This site poses a mixed chemical problem. An exposed strand on the target alternates glutamates with bulkier neighbours, and beside it lies a loop with a glycine, a tryptophan and a lysine. A binder has to answer negative charge, cover aromatic surface and satisfy exposed backbone, all at once. The target is an RRM domain-containing protein from Trebouxiophyceae, and the binder is an 80-residue minibinder. Nothing here is measured: the structures are predicted, and every "better" or "worse" reflects how a structure prediction model judged the interface.

Target sequence: MARSRFVLHVENLSSVTRSSDVKREFEYAGPVYEVERDYKTRSALVEMRKAGDAEYAWKKMDGISVDGRKWKIDYATKDDFKFFGWKLPEEMYTPSPSRSRSPVRSTRSD

Starting binder: PTPKEEILSYMEAIIPMIGGENRAELEALYRAYRAASPGEERGAQQKVKRFLRNYIIANEVSPELLRLMEQAREIITVLQ

In the starting model, binder helix 3 lies along the target strand from Tyr33 to Arg37 and reaches the loop at Gly85, Trp86 and Lys87. Binder Lys49, Arg50 and Arg53 pair with target Glu34, Glu36 and Glu47. On helix 4, binder Arg73 meets Tyr33 and Glu34. This is the first baseline.

## Trial 1: R53E and A58K

With R53E and A58K together, the design ranks far worse, and the baseline stays. Binder Arg53, in helix 3, had a salt bridge to target Glu47, packing on Trp86 and a hydrogen bond to the backbone of Lys87. Ala58 had no steady contact. The model no longer places the binder with confidence. Glu53 would put negative charge near Glu47, a likely problem, though the pair can't be separated.

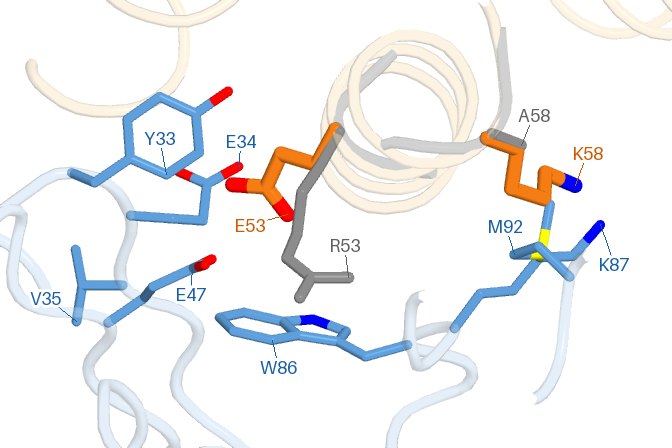
Close-up of R53E and A58K laid onto the earlier pose, with the old side chains in gray, the new ones in orange and target residues, including Glu47, Trp86 and Lys87, in blue. In every panel, a dashed line is a polar contact in that particular model; a bond that most other predictions lack is treated as absent in the text.

## Trial 2: Q46M and K49A

Q46M plus K49A also ranks far worse, so the baseline is unchanged. In helix 3, binder Gln46 packed against target Glu36, while Lys49 had a salt bridge to Glu34 and a hydrogen bond to the backbone of Val35. No trustworthy pose comes back. Ala49 can't supply the lost positive charge, which probably hurts, but the share owed to Met46 is unknown.

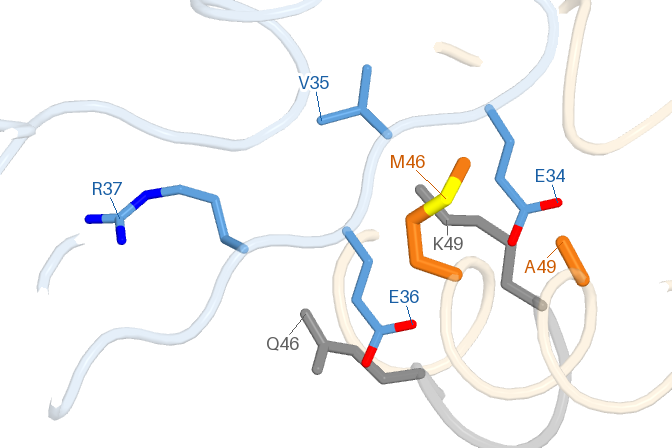
Close-up of Q46M and K49A near target Glu34, Val35, Glu36 and Arg37.

## Trial 3: K49R and A58S

K49R and A58S, made together, rank better and become the new baseline. Arg49 keeps everything Lys49 had: packing and a salt bridge with target Glu34, and a hydrogen bond to the backbone of Val35. Ser58 only grazes Lys87. The pose shifts, binder Glu70 gains a hydrogen bond to Tyr33, and Arg42 loses its packing on Tyr39. Keeping the positive charge at 49 plausibly suits the acidic strand, but neither replacement can be credited alone.

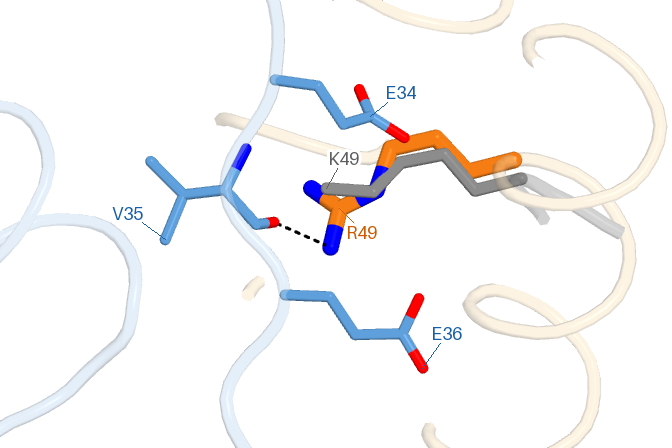
Close-up of K49R beside target Glu34, Val35 and Glu36.

## Trial 4: I57F and E70A

The pair I57F and E70A ranks far worse and is dropped. Binder Ile57, towards the end of helix 3, packed on target Lys87 and Pro89; Glu70, in helix 4, held a hydrogen bond to Tyr33. The model settles on no reliable pose. Ala70 has no side-chain group to replace that hydrogen bond, a likely cost, while the larger Phe57 may or may not add to it.

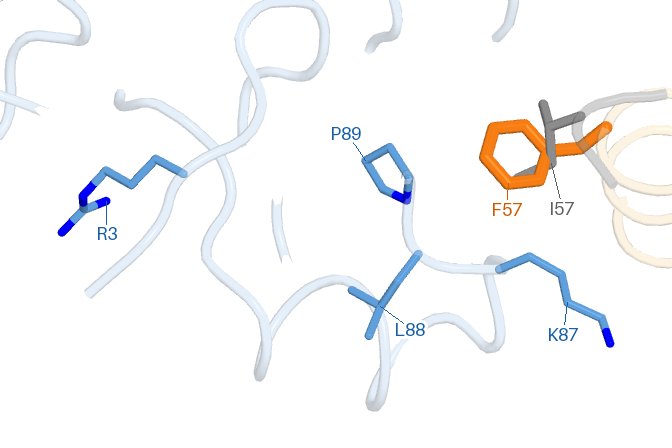
Close-up of I57F near target Arg3, Lys87, Leu88 and Pro89.

## Trial 5: Q46N and R53M

Q46N with R53M ranks worse, and the baseline holds. Asn46 still packs on target Glu36 but loses the hydrogen bond Gln46 made to the backbone of Arg37. Met53 packs on Tyr33, Glu34 and Trp86, and its own backbone hydrogen-bonds to Tyr33, but the salt bridge to Glu47 is gone. The pose shifts too, and neighbouring Asn54 loses its hydrogen bonds to the backbone of Gly85 and Lys87. Uncharged Met53 can't answer Glu47, which may be part of the cost.

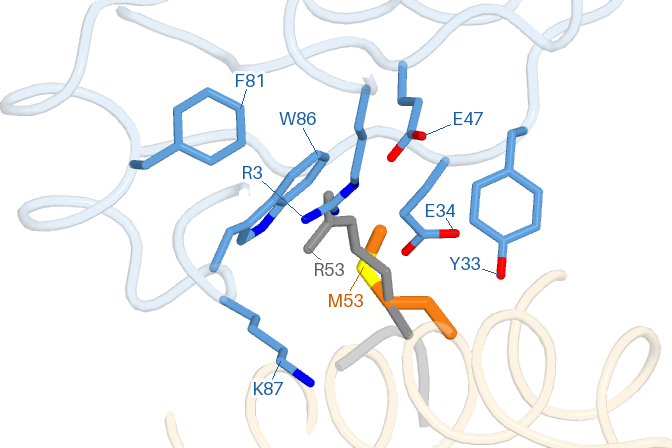
Close-up of R53M, with target Tyr33, Glu34, Glu47 and Trp86 among the residues drawn.

## Trial 6: R73Y

R73Y ranks far worse, leaving the baseline as it was. Binder Arg73, in helix 4, packed on target Tyr33, hydrogen-bonded to its backbone and formed a salt bridge with Glu34, despite sitting near the like-charged binder Arg49. With Tyr73 there is no confident placement. The likely reason is that tyrosine has no positive charge for Glu34.

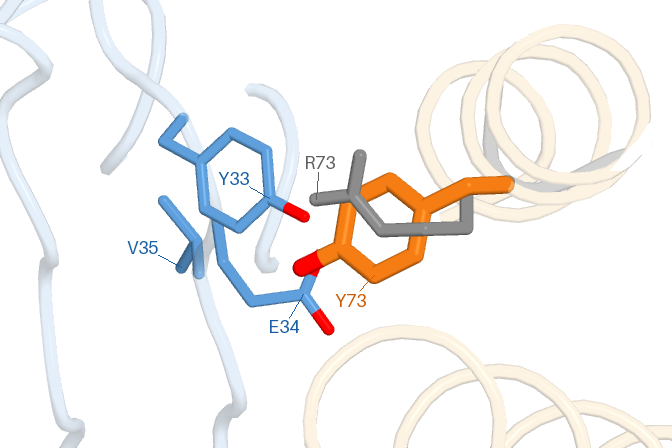
Close-up of R73Y laid onto the earlier pose, near target Tyr33, Glu34 and Val35.

## Trial 7: R49Y

Replacing binder Arg49 with tyrosine ranks far worse, and the baseline remains. Arg49 had packed on target Glu34, paired with its charge and hydrogen-bonded to the backbone of Val35. The model can't settle on a pose for Tyr49. An aromatic ring is a poor stand-in for positive charge between acidic residues, which probably explains the drop.

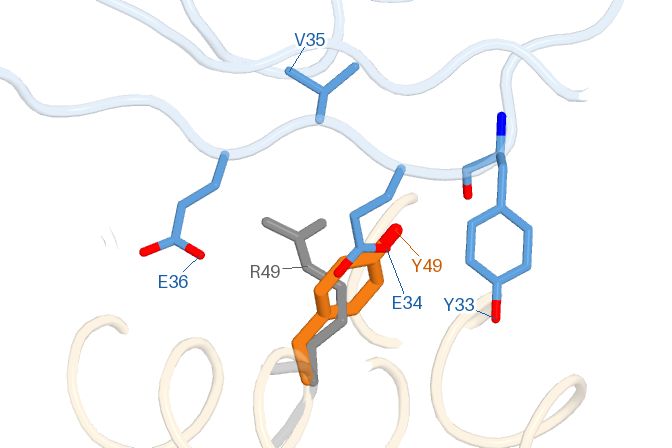
Close-up of R49Y laid onto the earlier pose, near target Tyr33, Glu34, Val35 and Glu36.

## Trial 8: R50Y

R50Y ranks far worse and isn't kept. Binder Arg50, in the middle of helix 3, joined two parts of the site: a salt bridge to target Glu36, and a hydrogen bond to the backbone of Phe84 with packing on Gly85 and Trp86. No dependable pose survives with Tyr50. Losing the charge partner of Glu36 is the simplest explanation.

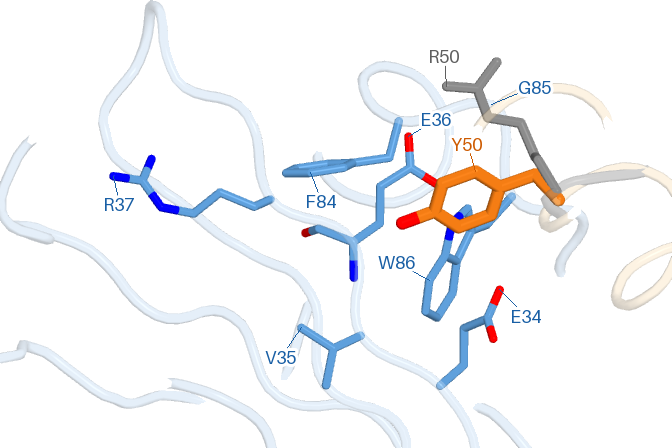
Close-up of R50Y laid onto the earlier pose, with target Glu36, Phe84, Gly85 and Trp86 among the residues drawn.

## Trial 9: I57H and I76L

I57H and I76L together rank better, giving a new baseline. Ile57 had packed on target Lys87 and Pro89; His57 instead hydrogen-bonds to Glu47. Position 76, in helix 4, has no steady target contact before or after. Elsewhere, Gln46 gains a hydrogen bond to Glu36, and Gln80, the last binder residue, packs on Ser19 and bonds to the backbone of Val35. Arg49 loses its packing on Glu34 and its bond to the backbone of Val35. A polar side chain near Glu47 may help, but I76L hasn't been tested apart from it.

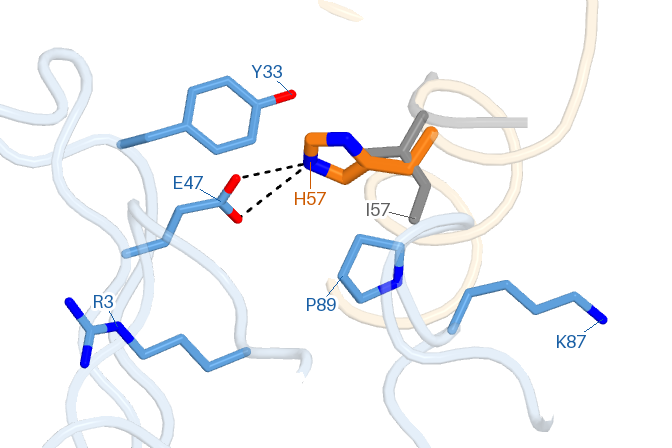
Close-up of I57H, with target Arg3, Glu47, Lys87 and Pro89 among the residues drawn.

## Trial 10: R50H and R53G

R50H combined with R53G ranks far worse, so the baseline stands. Arg50 had its salt bridge to target Glu36, its hydrogen bond to the backbone of Phe84 and packing on Gly85. Arg53 paired with Glu47, packed on Trp86 and bonded to the backbone of Lys87. The confident pose is lost. Gly53 has no side chain to make any such contact, a probable cost, but the result can't be split between the two positions.

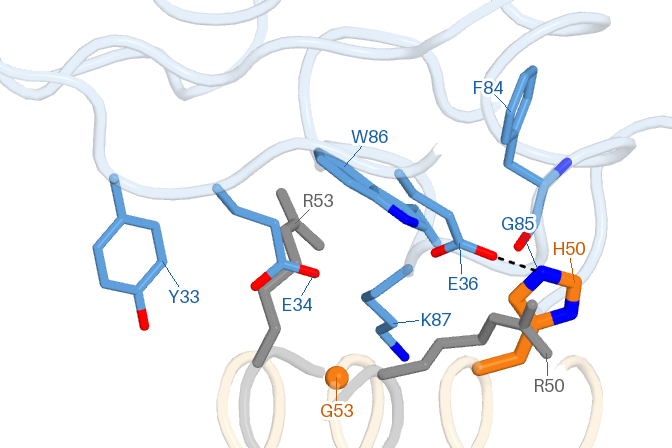
Close-up of R50H and R53G, with target Glu36, Glu47's neighbouring surface omitted, and Phe84, Gly85, Trp86 and Lys87 drawn.

## Trial 11: N54F

N54F ranks far worse and is set aside. Binder Asn54, in helix 3, hydrogen-bonded to the backbone of target Gly85 and Lys87 while packing on Trp86 and Lys87. With Phe54 the model finds no convincing pose. Phenylalanine's side chain can't make those hydrogen bonds, and it is also larger, so either change could be to blame.

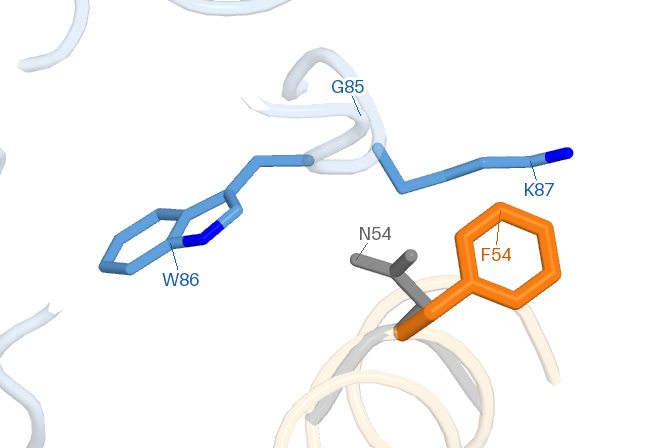
Close-up of N54F laid onto the earlier pose, near target Gly85, Trp86 and Lys87.

## Trial 12: R73W

R73W ranks far worse, and the baseline doesn't move. Arg73 now contacted target Tyr33 through packing and hydrogen bonds to both its side chain and backbone, and still paired with Glu34. Trp73 yields no confident pose. As with Tyr73, a large aromatic brings no positive charge, which fits the result.

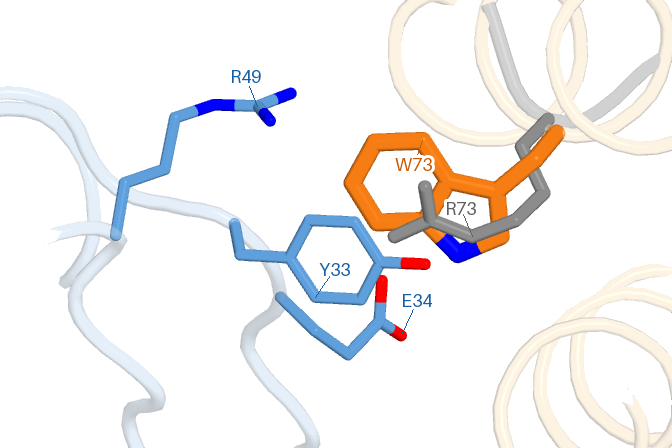
Close-up of R73W laid onto the earlier pose, near target Tyr33 and Glu34.

## Trial 13: R50F

R50F ranks far worse; the baseline is retained. Arg50 still held target Glu36 by a salt bridge, bonded to the backbone of Phe84 and packed on Gly85. Phe50 leaves the model without a reliable pose. Its side chain has neither charge nor hydrogen-bonding groups, so Glu36 probably goes unanswered.

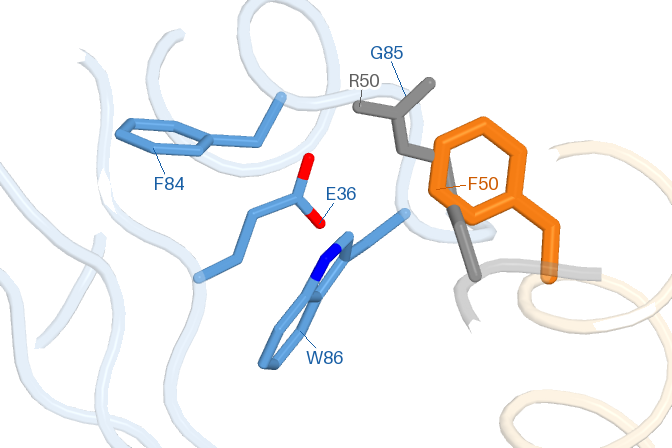
Close-up of R50F near target Glu36, Phe84, Gly85 and Trp86.

## Trial 14: T77Q

T77Q ranks better and becomes the baseline. Binder Thr77, in helix 4, merely brushed target Lys23. Gln77 packs on Glu34, hydrogen-bonds to it and also bonds to the backbone of Val35. Arg49 regains packing on Glu34 and gains a salt bridge to Glu36; Arg50 trades packing on Gly85 for packing on Glu36, and Gln46 loses its packing there. The longer polar side chain likely helps by reaching the strand.

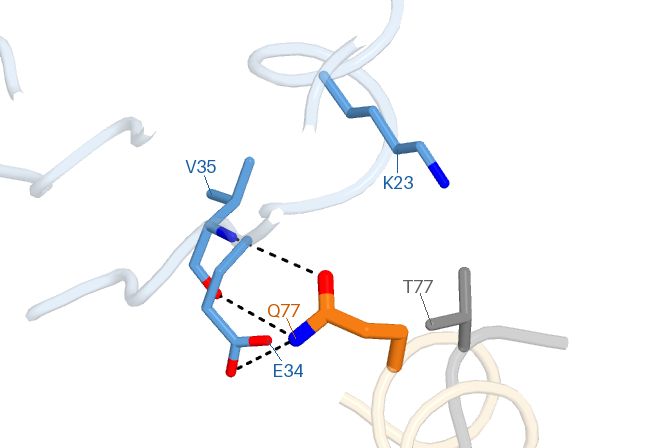
Close-up of T77Q near target Lys23, Glu34 and Val35.

## Trial 15: I56E and S58A

I56E with S58A ranks about the same, and the baseline isn't replaced. Ile56, in helix 3, only touched target Tyr33 lightly; Glu56 hydrogen-bonds to it. Ala58 gives up Ser58's slight contact with Lys87. Arg53 and Gln77 gain contacts, but Glu70 and Arg73 lose hydrogen bonds to Tyr33. These gains and losses may roughly cancel.

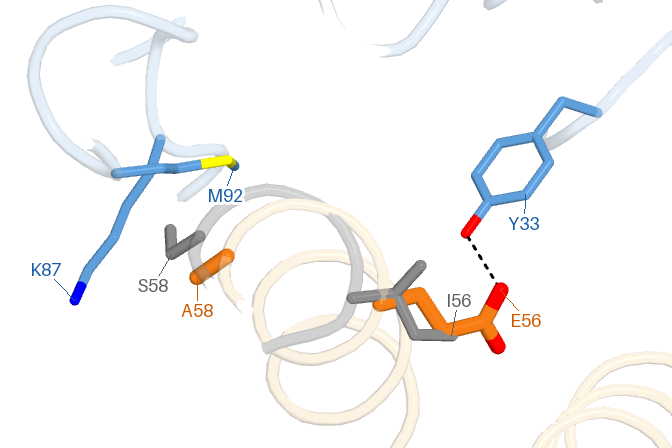
Close-up of I56E and S58A near target Tyr33, Lys87 and Met92.

## Trial 16: Q46M and Q80F

The combination of Q46M and Q80F ranks worse, and the baseline stays put. Met46 packs on target Glu36 where Gln46 had hydrogen-bonded to it. Gln80 had packed on Ser19 and bonded to the backbone of Val35 and Arg37; Phe80 keeps only a backbone hydrogen bond, now to Ser20. Arg49 also loses its salt bridge to Glu36. Both replacements remove polar side chains, a plausible shared weakness.

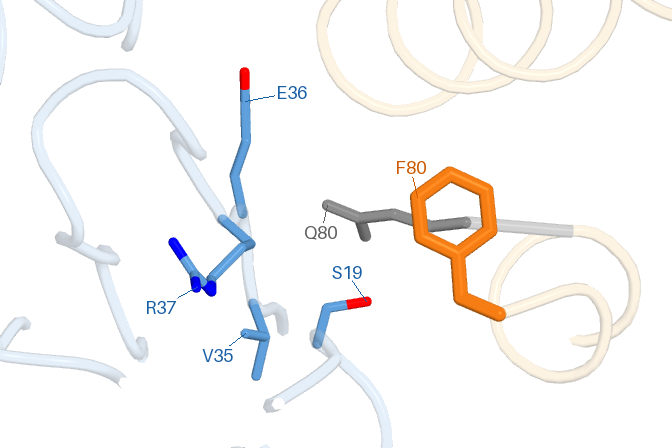
Close-up of Q80F near target Ser19, Val35, Glu36 and Arg37.

## Trial 17: Q77V

Q77V ranks far worse, and Gln77 stays in the baseline. The glutamine's packing and hydrogen bond to target Glu34, and its bond to the backbone of Val35, shrink to a faint contact between Val77 and Glu34. Valine is shorter and its side chain can't hydrogen-bond, which likely accounts for the loss.

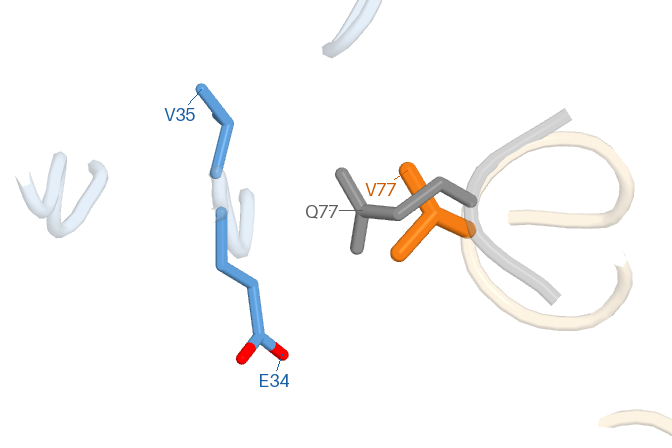
Close-up of Q77V near target Glu34 and Val35.

## Trial 18: E70Q

E70Q ranks far worse and isn't carried forward. Gln70 keeps the hydrogen bond to target Tyr33, yet nearby contacts thin out: Arg50 loses packing on Glu36, Arg73 its bond to the backbone of Tyr33, and Gln77 its hydrogen bond to Glu34. The replacement removes a negative charge, which may matter, but the contacts don't fully explain so large a drop.

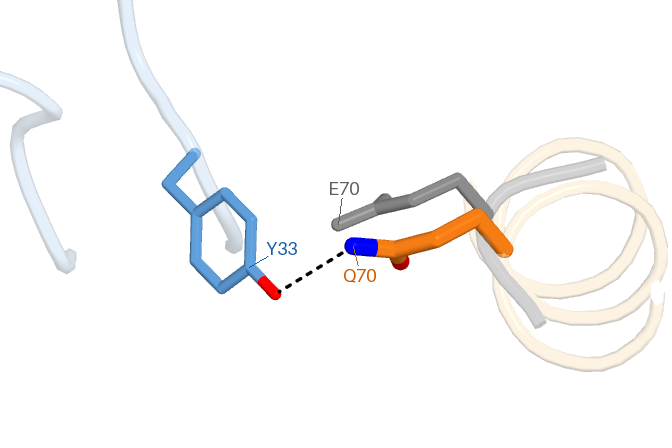
Close-up of E70Q near target Tyr33.

## Trial 19: R53H

R53H ranks better and is the new baseline. Arg53 had a salt bridge to target Glu47 and packed on Trp86. His53 gives up that salt bridge but hydrogen-bonds to Arg3 and Glu34, and packs on Glu34 and Trp86. Other contacts weaken: Arg49 and Arg50 lose packing on Glu34 and Glu36, and Arg73 loses its salt bridge to Glu34. Histidine may suit this spot because it is both polar and aromatic.

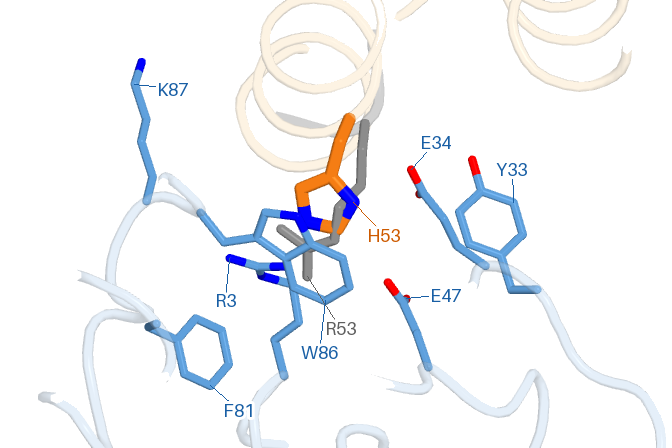
Close-up of R53H, with target Arg3, Glu34, Glu47 and Trp86 among the residues drawn.

## What this target wants

The last baseline is the overall best. It ranks far better than the start, with a confidently predicted interface, and carries K49R, R53H, I57H, A58S, I76L and T77Q.

Final binder: PTPKEEILSYMEAIIPMIGGENRAELEALYRAYRAASPGEERGAQQKVRRFLHNYIHSNEVSPELLRLMEQAREILQVLQ

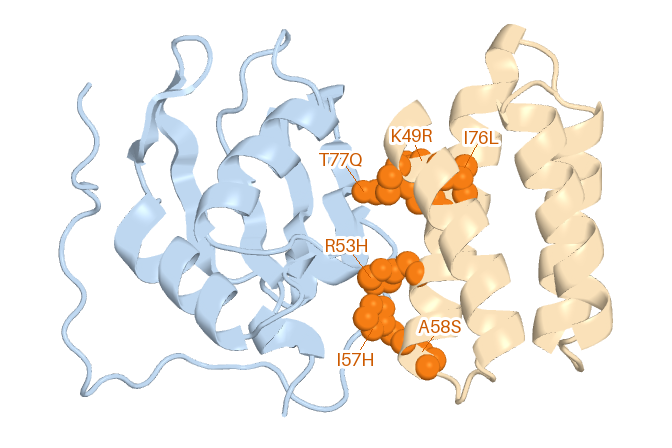
The whole final complex, with the target in pale blue, the binder in pale orange and the side chains that differ from the start as orange spheres.

The predictions favor a polar, charge-matched binder here. Positions 49, 50 and 73 want arginine: it can answer target Glu34 and Glu36, and every aromatic tried alone at these positions ranks far worse. Position 54 favors asparagine, which reaches the backbone of Gly85 and Lys87; phenylalanine fails there in the model.

Position 53 is subtler. Arginine serves, but histidine ranks better, meeting Arg3, Glu34 and Trp86. Glutamate, methionine and glycine all appear in lower-ranked designs, though always alongside another replacement. Histidine at 57 looks favorable beside Glu47, with the same caution about its partner.

On helix 4, position 77 wants a long polar side chain such as glutamine, not valine. Glutamate at 70 looks important even though glutamine keeps its hydrogen bond to Tyr33. At the end of the chain, Gln80 makes useful-looking polar contacts, but its replacement was only tried together with one at 46.

What to avoid, then, is trading charged or hydrogen-bonding side chains for greasy or aromatic ones on the strand-facing surface. Tryptophan and tyrosine on the target may seem to invite more rings, but the predictions favor a ring only where it also brings polarity, as histidine does at 53.